# Design review: an antibody Fv against fluoroacetyl-CoA thioesterase

The target is a bacterial fluoroacetyl-CoA thioesterase: MLEKGLTCQSRTVVAADNTAAEMGSGDLPVFATPAMVALMENAAMRAVAAALPAGSTTVGAEMNVTHIKPSGAGAEITATAVLAEVEGRKLTFNVGARDAEGMIGEGVHIRYIVDREKFMSKVK

The starting Fv: VH: EVKLVESGGGLVQPGGSLRLSCATSGFTLSNSFMAWVRQPPGKALEWLAFIYPDDDRPTTDYSASVKGRFTISRDNSQSILYLQMNTLRAEDSATYYCARQENLFTGFAYWGQGTLVTVSA VL: QVLMTQTPLSLPVSLGDQASISCRSSQSINARLLLNNLEWYLQKPGQSPKLLIYKVSDRASGVPDRFSGSGSGTDFTLKISRVEAEDLGVYYCFQSIFAVRTFGGGTKLEIK

In silico complex, binder last:
């Protein structure tokens, strides 16, 4: 059942491939903001996946976040997504990320339910 | 209706162990953020442990006073939250509450009635 | 870890008075968007704590609008515009932005 409160967590460890320096989003070897965003999107996608109709998925449309604390190599990052609103095929998530010391980022993410085949048929 | 009911408190000797249970109903435990909080008689509230939603290996946090001695865990299929308390000390004597944070950016809106733990020789 | 210092420790009032309770954190606990950084709880005698305020100023469900929260940085305040008998008890502030969460020491609101 697709309902408010569905939640999931996704985890990563800060390593060379997800630092700002490696991803090109900055020049320091700290956890990249785009990597945090991707982890939050992954948590949101997974939070609702089992509740979708057969043949459906979700696609990301909007991400409004802050990244308030840096994390260095070796830090374990956890993103949490909680489904906050369902408005037809529009899904609104609260998203957060943390390291071992506490929250490092937070925000709102919007995804839309789509039919897999129909959506891909429009991607030319 | 959300319900939280603690049990497993009692008298225990220093160095002993107890496992507290928090029977939950009216919500999906696997989607919930849960905590244990204690209060020694006549004293302030003290947060002890916090557990995130997850089916496999949920993120947990502990206060310095209990880290390494206490373990928060849950059985989602039975809807029970646990606090395993090892190496108990006299200062661990308190009423122990379980509490629920419903969503990511909310507080503890739901509390159990508490269970009393007395650590005495 | 973050210390939460409440003042006063005891606050005697008459019914109908305004009441103001202070909570100071040893580190800044500001939130930028949605983070729940500062909460207020009431514990009446013989009862479990009850959530009053979260995110500094958001009232929990069923909490009367005579309760208001404010503050930022390290300084936070709970105000009760007209104290009623049901408001008596011990008030606690609580921070949850850091992994090690902490309560204040409590403020007892009692009749003069």
């Amino acid at each position: 059942m697709l309902e408010k409160g569905l939640t999931c967590q996704s985890r990563t460890v800060v390593a060379a491939d997800n630092t700002a320096a490696e991803m090109g989003s900055g020049d320091l070897p700290v956890f990249a903001t785009p990597a945090m965003v991707a982890l939050m999107e992954n948590a949101a996608m997974r939070a609702v996946a089992a509740a979708l109709p057969a043949g459906s998925t979700t696609v990301g449309a909007e991400m409004n976040v802050t990244h308030i604390k840096p994390s260095g190599a070796g830090a374990e990052i956890t993103a949490t997504a909680v489904l906050a609103e369902v408005e037809g095929r529009k899904l609104t998530f609260n998203v957060g990320a943390r390291d071992a010391e506490g929250m490092i980022g937070e925000g709102v993410h919007i995804r839309y339910i789509v039919d897999r085949e129909k959506f891909m048929s429009k991607v030319k | 209706e959300v319900k939280l009911v603690e049990s497993g408190g009692g008298l225990v000797q220093p160095g002993g162990s107890l496992r507290l249970s928090c029977a939950t109903s009216g919500f999906t435990l696997s989607n919930s953020f849960m905590a244990w909080v204690r209060q020694p008689p006549g004293k302030a509230l003290e947060w002890l442990a916090f557990i995130y939603p997850d089916d496999d290996r949920p993120t947990t946090d502990y206060s310095a006073s209990v880290k390494g001695r206490f373990t928060i865990s849950r059985d989602n299929s039975q809807s029970i939250l646990y606090l395993q308390m090892n190496t108990l000390r006299a200062e661990d004597s308190a009423t122990y509450y379980c509490a629920r944070q419903e969503n990511l950016f909310t507080g503890f809106a739901y509390w159990g009635q508490g269970t009393l733990v007395t650590v005495s020789a | 870890q973050v210390l939460m210092t409440q003042t006063p420790l005891s606050l005697p009032v008459s019914l109908g008075d305004q009441a103001s309770i202070s909570c100071r954190s040893s580190q800044s606990i500001n939130a930028r968007l949605l983070l729940n950084n500062l909460e207020w709880y009431l514990q009446k005698p013989g009862q479990s704590p009850k959530l009053l305020i979260y995110k500094v100023s958001d009232r929990a469900s069923g909490v009367p609008d005579r309760f208001s929260g404010s503050g930022s940085g390290t300084d936070f305040t709970l105000k009760i515009s007209r104290v009623e008998a049901e408001d008596l008890g011990v008030y606690y502030c609580f921070q949850s932005i850091f992994a090690v969460r902490t309560f204040g020491g409590g403020t007892k609101l009692e009749i003069k």

The site consists mostly of β-strands, with some adjoining loops. At the start, heavy-chain CDR-H2 meets a polar patch of target Q9, R11 and R98, while CDR-H1 and CDR-H3 cover target T80, V82 and N94. Light-chain loops hydrogen-bond to target E101, M103 and E106. Numbering is sequential along each chain. All structures and binding outcomes here come from computation, and none has been measured. Each variant is compared with the parent sequence, the best design up to that point.

1. Light-chain R32->H is predicted to be damaging. The arginine, in CDR-L1, lies against target T66, whereas the histidine meets target I68. A shorter, mostly neutral ring may be a poor substitute for arginine's reach and charge, although this exchange of contacts does not establish the cause. The parent sequence stays as it is.

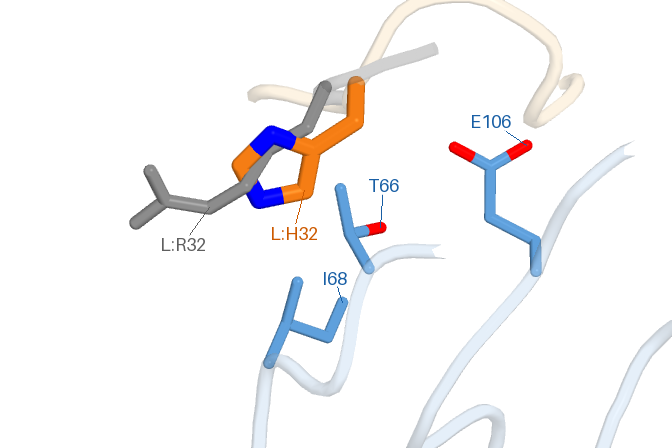
Light-chain R32->H beside target T66, I68 and E106, with the old side chain gray, the new one orange and target residues blue. In every panel, a dashed line is a polar contact in that particular model; the text follows the consensus of the predictions, so the two can differ.

2. Together, heavy-chain Y52->F, P53->T and D54->A are predicted to be severely damaging. In the parent sequence's CDR-H2, Y52 rests on target Q9 and R98, P53 touches target T7, and D54 forms a salt bridge with target R11. The variant cannot be placed reliably on the target. It gives up a hydroxyl, a backbone constraint and a negative charge at once, so no single loss can be blamed.

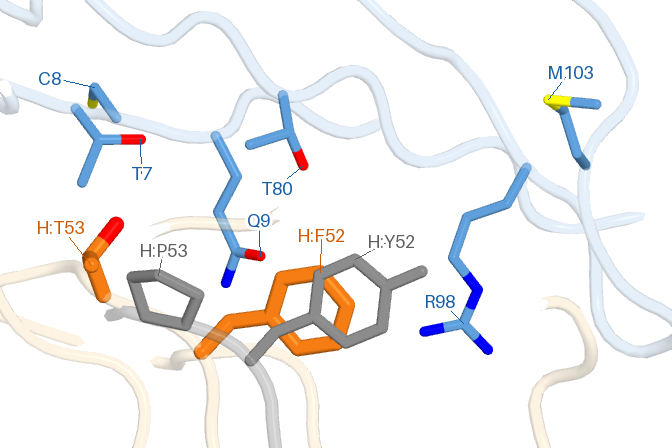
Heavy-chain Y52->F and P53->T, with target residues including T7, Q9 and R98.

3. A variant combining heavy-chain S30->T and L104->N with light-chain F98->L is predicted to be highly damaging. Beforehand, S30 has no consistent contact, F98 only grazes target E101 and G102, and L104 in CDR-H3 sits against target T80, N94 and V95. No dependable binding geometry emerges afterwards. Replacing a packed leucine with a polar amide is a plausible cause, but it is not tested alone.

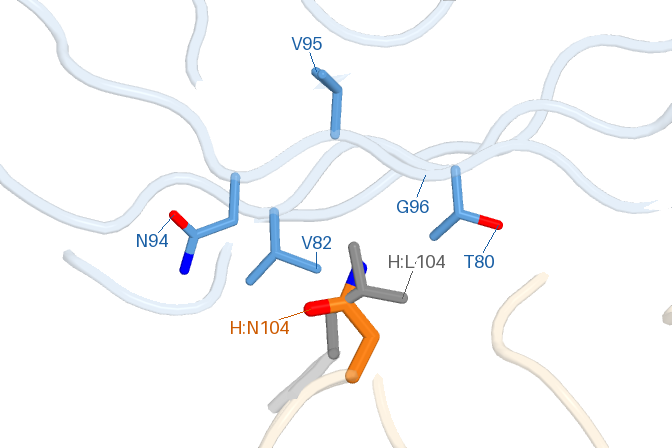
Heavy-chain L104->N overlaid on the parent sequence's pose, near target T80, V82, N94 and V95.

4. Light-chain L34->R is predicted to be advantageous. The CDR-L1 leucine lies against target G107 and V108 and makes a backbone hydrogen bond with target E106. Arginine keeps that bond and the V108 contact, and adds packing and a hydrogen bond with target N94. Its long stem and polar tip probably suit this mixed surface. Elsewhere, heavy-chain P53 gains target Q9 and heavy-chain N103 and F105 gain target V82, while heavy-chain N31 loses target T7 and heavy-chain F33 loses target T80 and V82. This variant becomes the parent sequence.

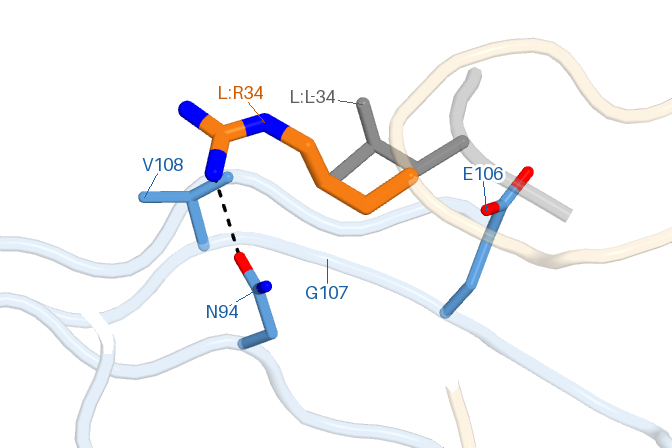
Light-chain L34->R with target N94, E106, G107 and V108.

5. On its own, heavy-chain T59->Q is predicted to be severely damaging. The CDR-H2 threonine rests against target R98, and with glutamine the Fv has no well-defined placement. Both residues are polar, so shape is the likelier problem: a longer, flexible side chain may not fit where a compact, branched one does.

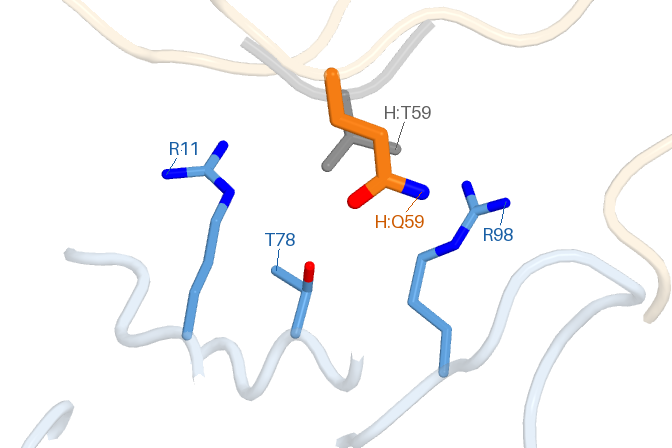
Heavy-chain T59->Q superimposed on the parent sequence's pose, beside target R11, T78 and R98.

6. Combining heavy-chain R57->Y with light-chain R34->E and L35->I is predicted to be very damaging. R57 has a salt bridge with target E76 and, despite their like charges, a backbone hydrogen bond with target R11; tyrosine merely brushes R11. At light-chain position 34, glutamate loses the hydrogen bonds to target N94 and E106. The neighbouring isoleucine still touches target E106 but loses its backbone bond there and its contact with target M103. Light-chain R101 no longer sits close to the like-charged target R98, but any relief appears outweighed. An acid near target E106 may add repulsion, though all three positions lose contacts.

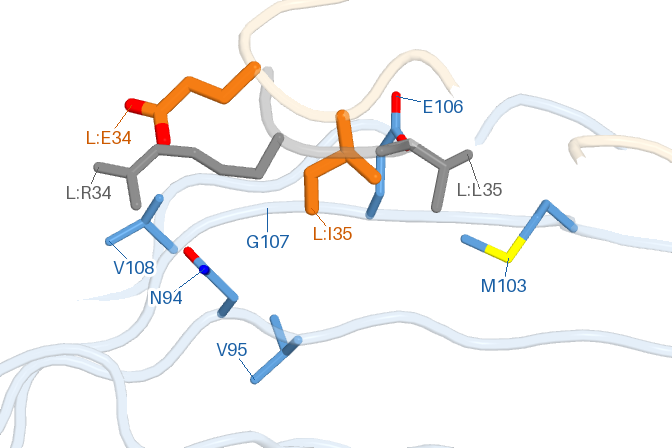
Light-chain L35->I and R34->E, with target residues including N94, M103, E106 and V108.

7. Heavy-chain N103->D and L104->E, made with light-chain I97->V, are predicted to be strongly damaging. In the parent sequence, the two CDR-H3 residues touch target V82 and T80 respectively, and I97 in CDR-L3 shares a main-chain hydrogen bond with target M103. The variant's placement is uncertain. Two adjacent carboxylates would probably be costly to bury against this uncharged patch, although the valine may also contribute.

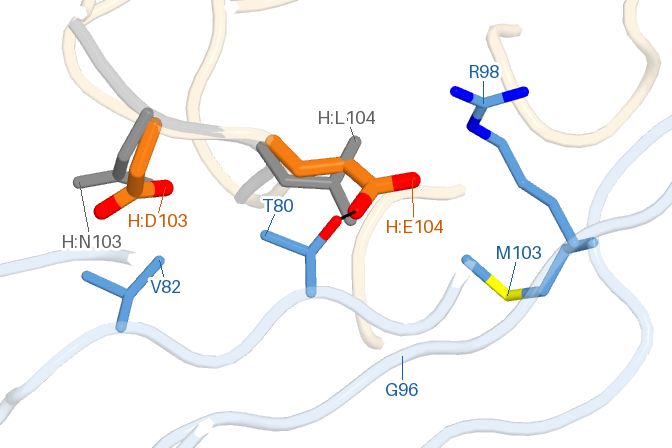
Heavy-chain L104->E and N103->D, with target residues including T80, V82 and R98.

8. Heavy-chain Y52->F and F105->I, made with light-chain N37->R, are predicted to be advantageous. F52 retains the tyrosine's packing against target Q9 and R98. I105 only skims target N94 and E106, where phenylalanine covered target V82, N94 and V95. In CDR-L1, N37 has no lasting contact, but R37 lies against target M103 and forms a salt bridge with target E106. The Fv also shifts: heavy-chain N31 and F33 regain their starting contacts, heavy-chain P53 and N103 leave target Q9 and V82 respectively, and light-chain R32 loses a backbone hydrogen bond to target E106. The new charge pair is an attractive explanation, but its effect is not isolated. All three mutations carry forward.

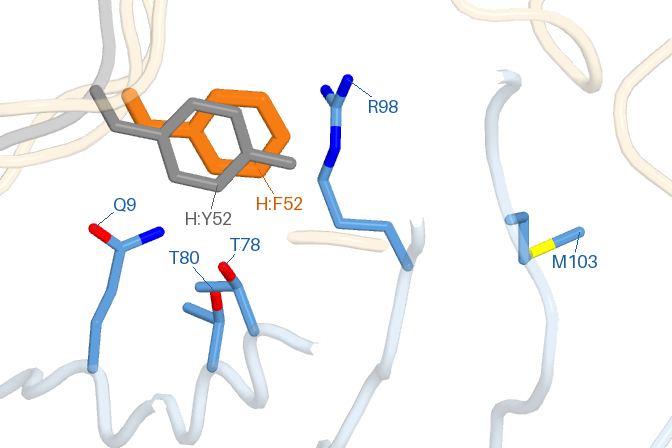
Heavy-chain Y52->F, with target residues including Q9, T80 and R98.

9. The variant with heavy-chain F52->L and light-chain R32->Y and A99->S is predicted to be severely damaging. Before the change, F52 covers target Q9 and R98, R32 lightly touches target I68, K69 and P70, and A99 sits against target E101, with a hydrogen bond between their backbones. No trustworthy complex results. Losing the aromatic face, adding a bulky ring to CDR-L1 or disturbing CDR-L3 could each be responsible.

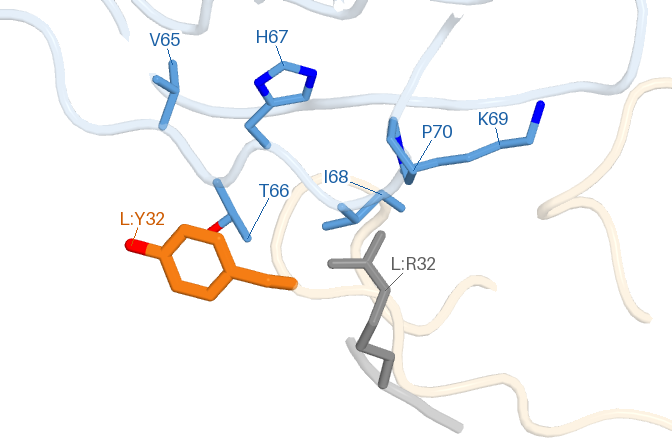
Light-chain R32->Y overlaid on the parent sequence's pose, near target T66, I68, K69 and P70.

10. Light-chain V100->T is predicted to be tolerated, with essentially no change. Neither residue makes a consistent target contact from this CDR-L3 position, and their similar shapes may explain the neutral result. Heavy-chain N103 gains packing with target V82 and a hydrogen bond to target N94, without evident benefit. The parent sequence is retained.

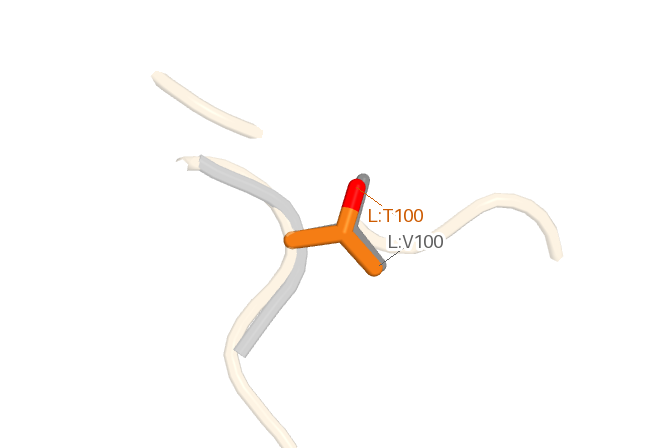
Light-chain V100->T, with no target residue near enough to be drawn.

11. Heavy-chain I105->V is predicted to be tolerated, leaving the design about level with the parent sequence. Isoleucine grazes target N94 and E106, and valine grazes only N94. This CDR-H3 side chain seems too lightly engaged for one carbon to matter. Isoleucine stays.

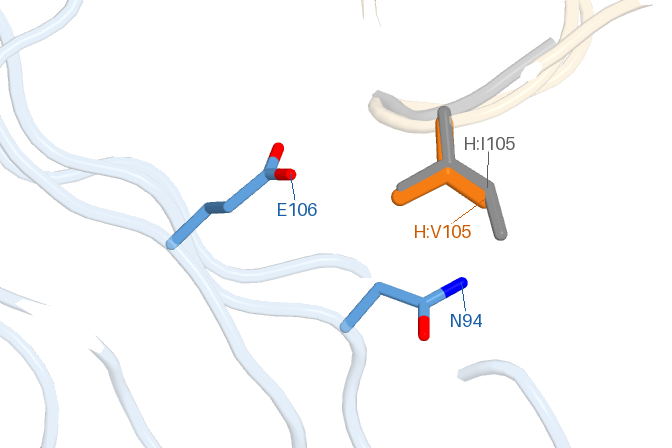
Heavy-chain I105->V beside target N94 and E106.

12. The single mutation heavy-chain P53->R is predicted to be highly damaging. Proline sits against target T7, while the arginine variant finds no reliable placement. Proline may hold CDR-H2 in shape, or arginine may be too large here. Variant 2 also removes this proline and fares badly, which fits a structural role, though other mutations accompany it there.

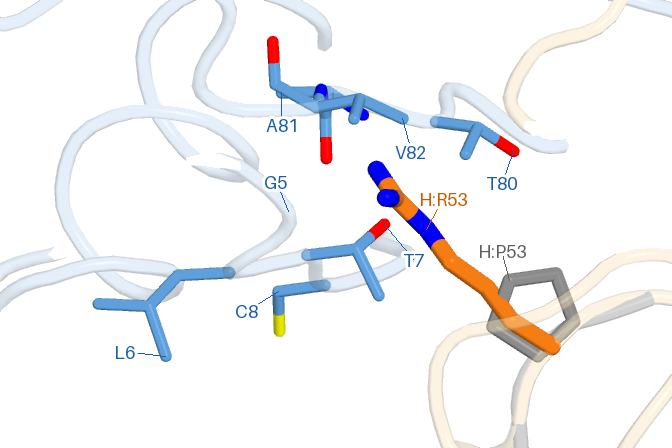
Heavy-chain P53->R superimposed on the parent sequence's pose, near target G5, T7, T80 and V82.

13. Heavy-chain R57->Q together with light-chain R37->N and I97->S is predicted to be strongly damaging. In the parent sequence, R57 has a backbone hydrogen bond with target R11, R37 engages target M103 and E106, and I97 both touches target M103 and bonds to its backbone. The variant's contacts cannot be assigned with confidence. Losing the E106 salt bridge probably hurts, but earlier parent sequences form defined complexes with light-chain N37, so the other mutations may well contribute.

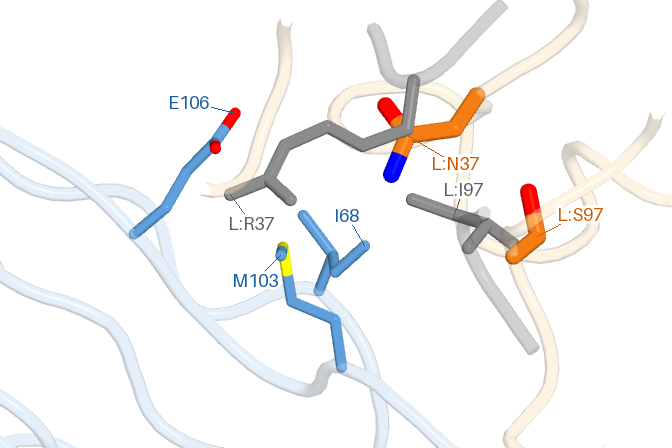
Light-chain I97->S and R37->N with target I68, M103 and E106.

14. Heavy-chain F52->Y together with light-chain D58->N and V100->T is predicted to be advantageous. The restored tyrosine keeps its ring against target Q9 and R98 and adds a hydrogen bond to R98. Neither light-chain position steadily contacts the target before or after, but light-chain K55 gains a salt bridge with target E106. Removing the nearby CDR-L2 acid may free that lysine. Since V100->T alone is neutral in variant 10, the other two mutations are likelier contributors, though they cannot be separated. All three are kept.

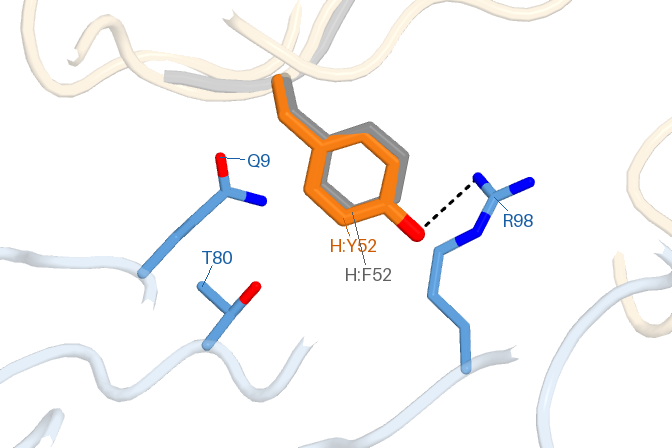
Heavy-chain F52->Y with target Q9, T80 and R98.

Variant 14 is the best design overall, predicted to be far better than the start and to have a well-defined interface. It carries heavy-chain F105->I and light-chain L34->R, N37->R, D58->N and V100->T.

Its sequence: VH: EVKLVESGGGLVQPGGSLRLSCATSGFTLSNSFMAWVRQPPGKALEWLAFIYPDDDRPTTDYSASVKGRFTISRDNSQSILYLQMNTLRAEDSATYYCARQENLITGFAYWGQGTLVTVSA VL: QVLMTQTPLSLPVSLGDQASISCRSSQSINARLRLNRLEWYLQKPGQSPKLLIYKVSNRASGVPDRFSGSGSGTDFTLKISRVEAEDLGVYYCFQSIFATRTFGGGTKLEIK

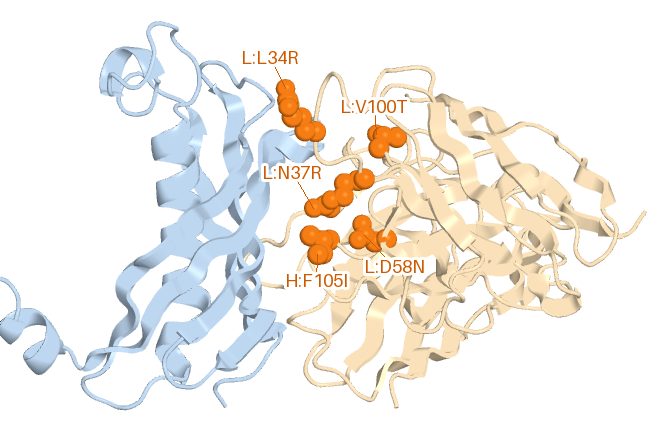
The whole final complex, with the target pale blue, the Fv pale orange and side chains that differ from the start as orange spheres.

The predictions favor complementary charges around a largely hydrophobic centre. In the final model, light-chain R37 and K55 pair with target E106, and light-chain R32 with target D99 and E101. Heavy-chain D55, R57 and D61 pair with target R11, E76 and R98 respectively. Hydrophobic heavy-chain F33 and L104 cover target T80 and V82, and light-chain L35 covers target M103, while light-chain I97 and A99 supply backbone hydrogen bonds. Arginine is favored over leucine at light-chain 34, although it is not among the final contacts.

In heavy-chain CDR-H2, the predictions favor an aromatic ring at 52, proline at 53 and compact threonine at 59. Conservative changes are tolerated at heavy-chain 105 and light-chain 100. The clearest things to avoid are long replacements at heavy-chain 53 and 59 and histidine at light-chain 32. With less certainty, because the evidence comes from combined mutations, the predictions also disfavor polar or acidic residues at heavy-chain 104, an acid at light-chain 34 and a smaller side chain at light-chain 97.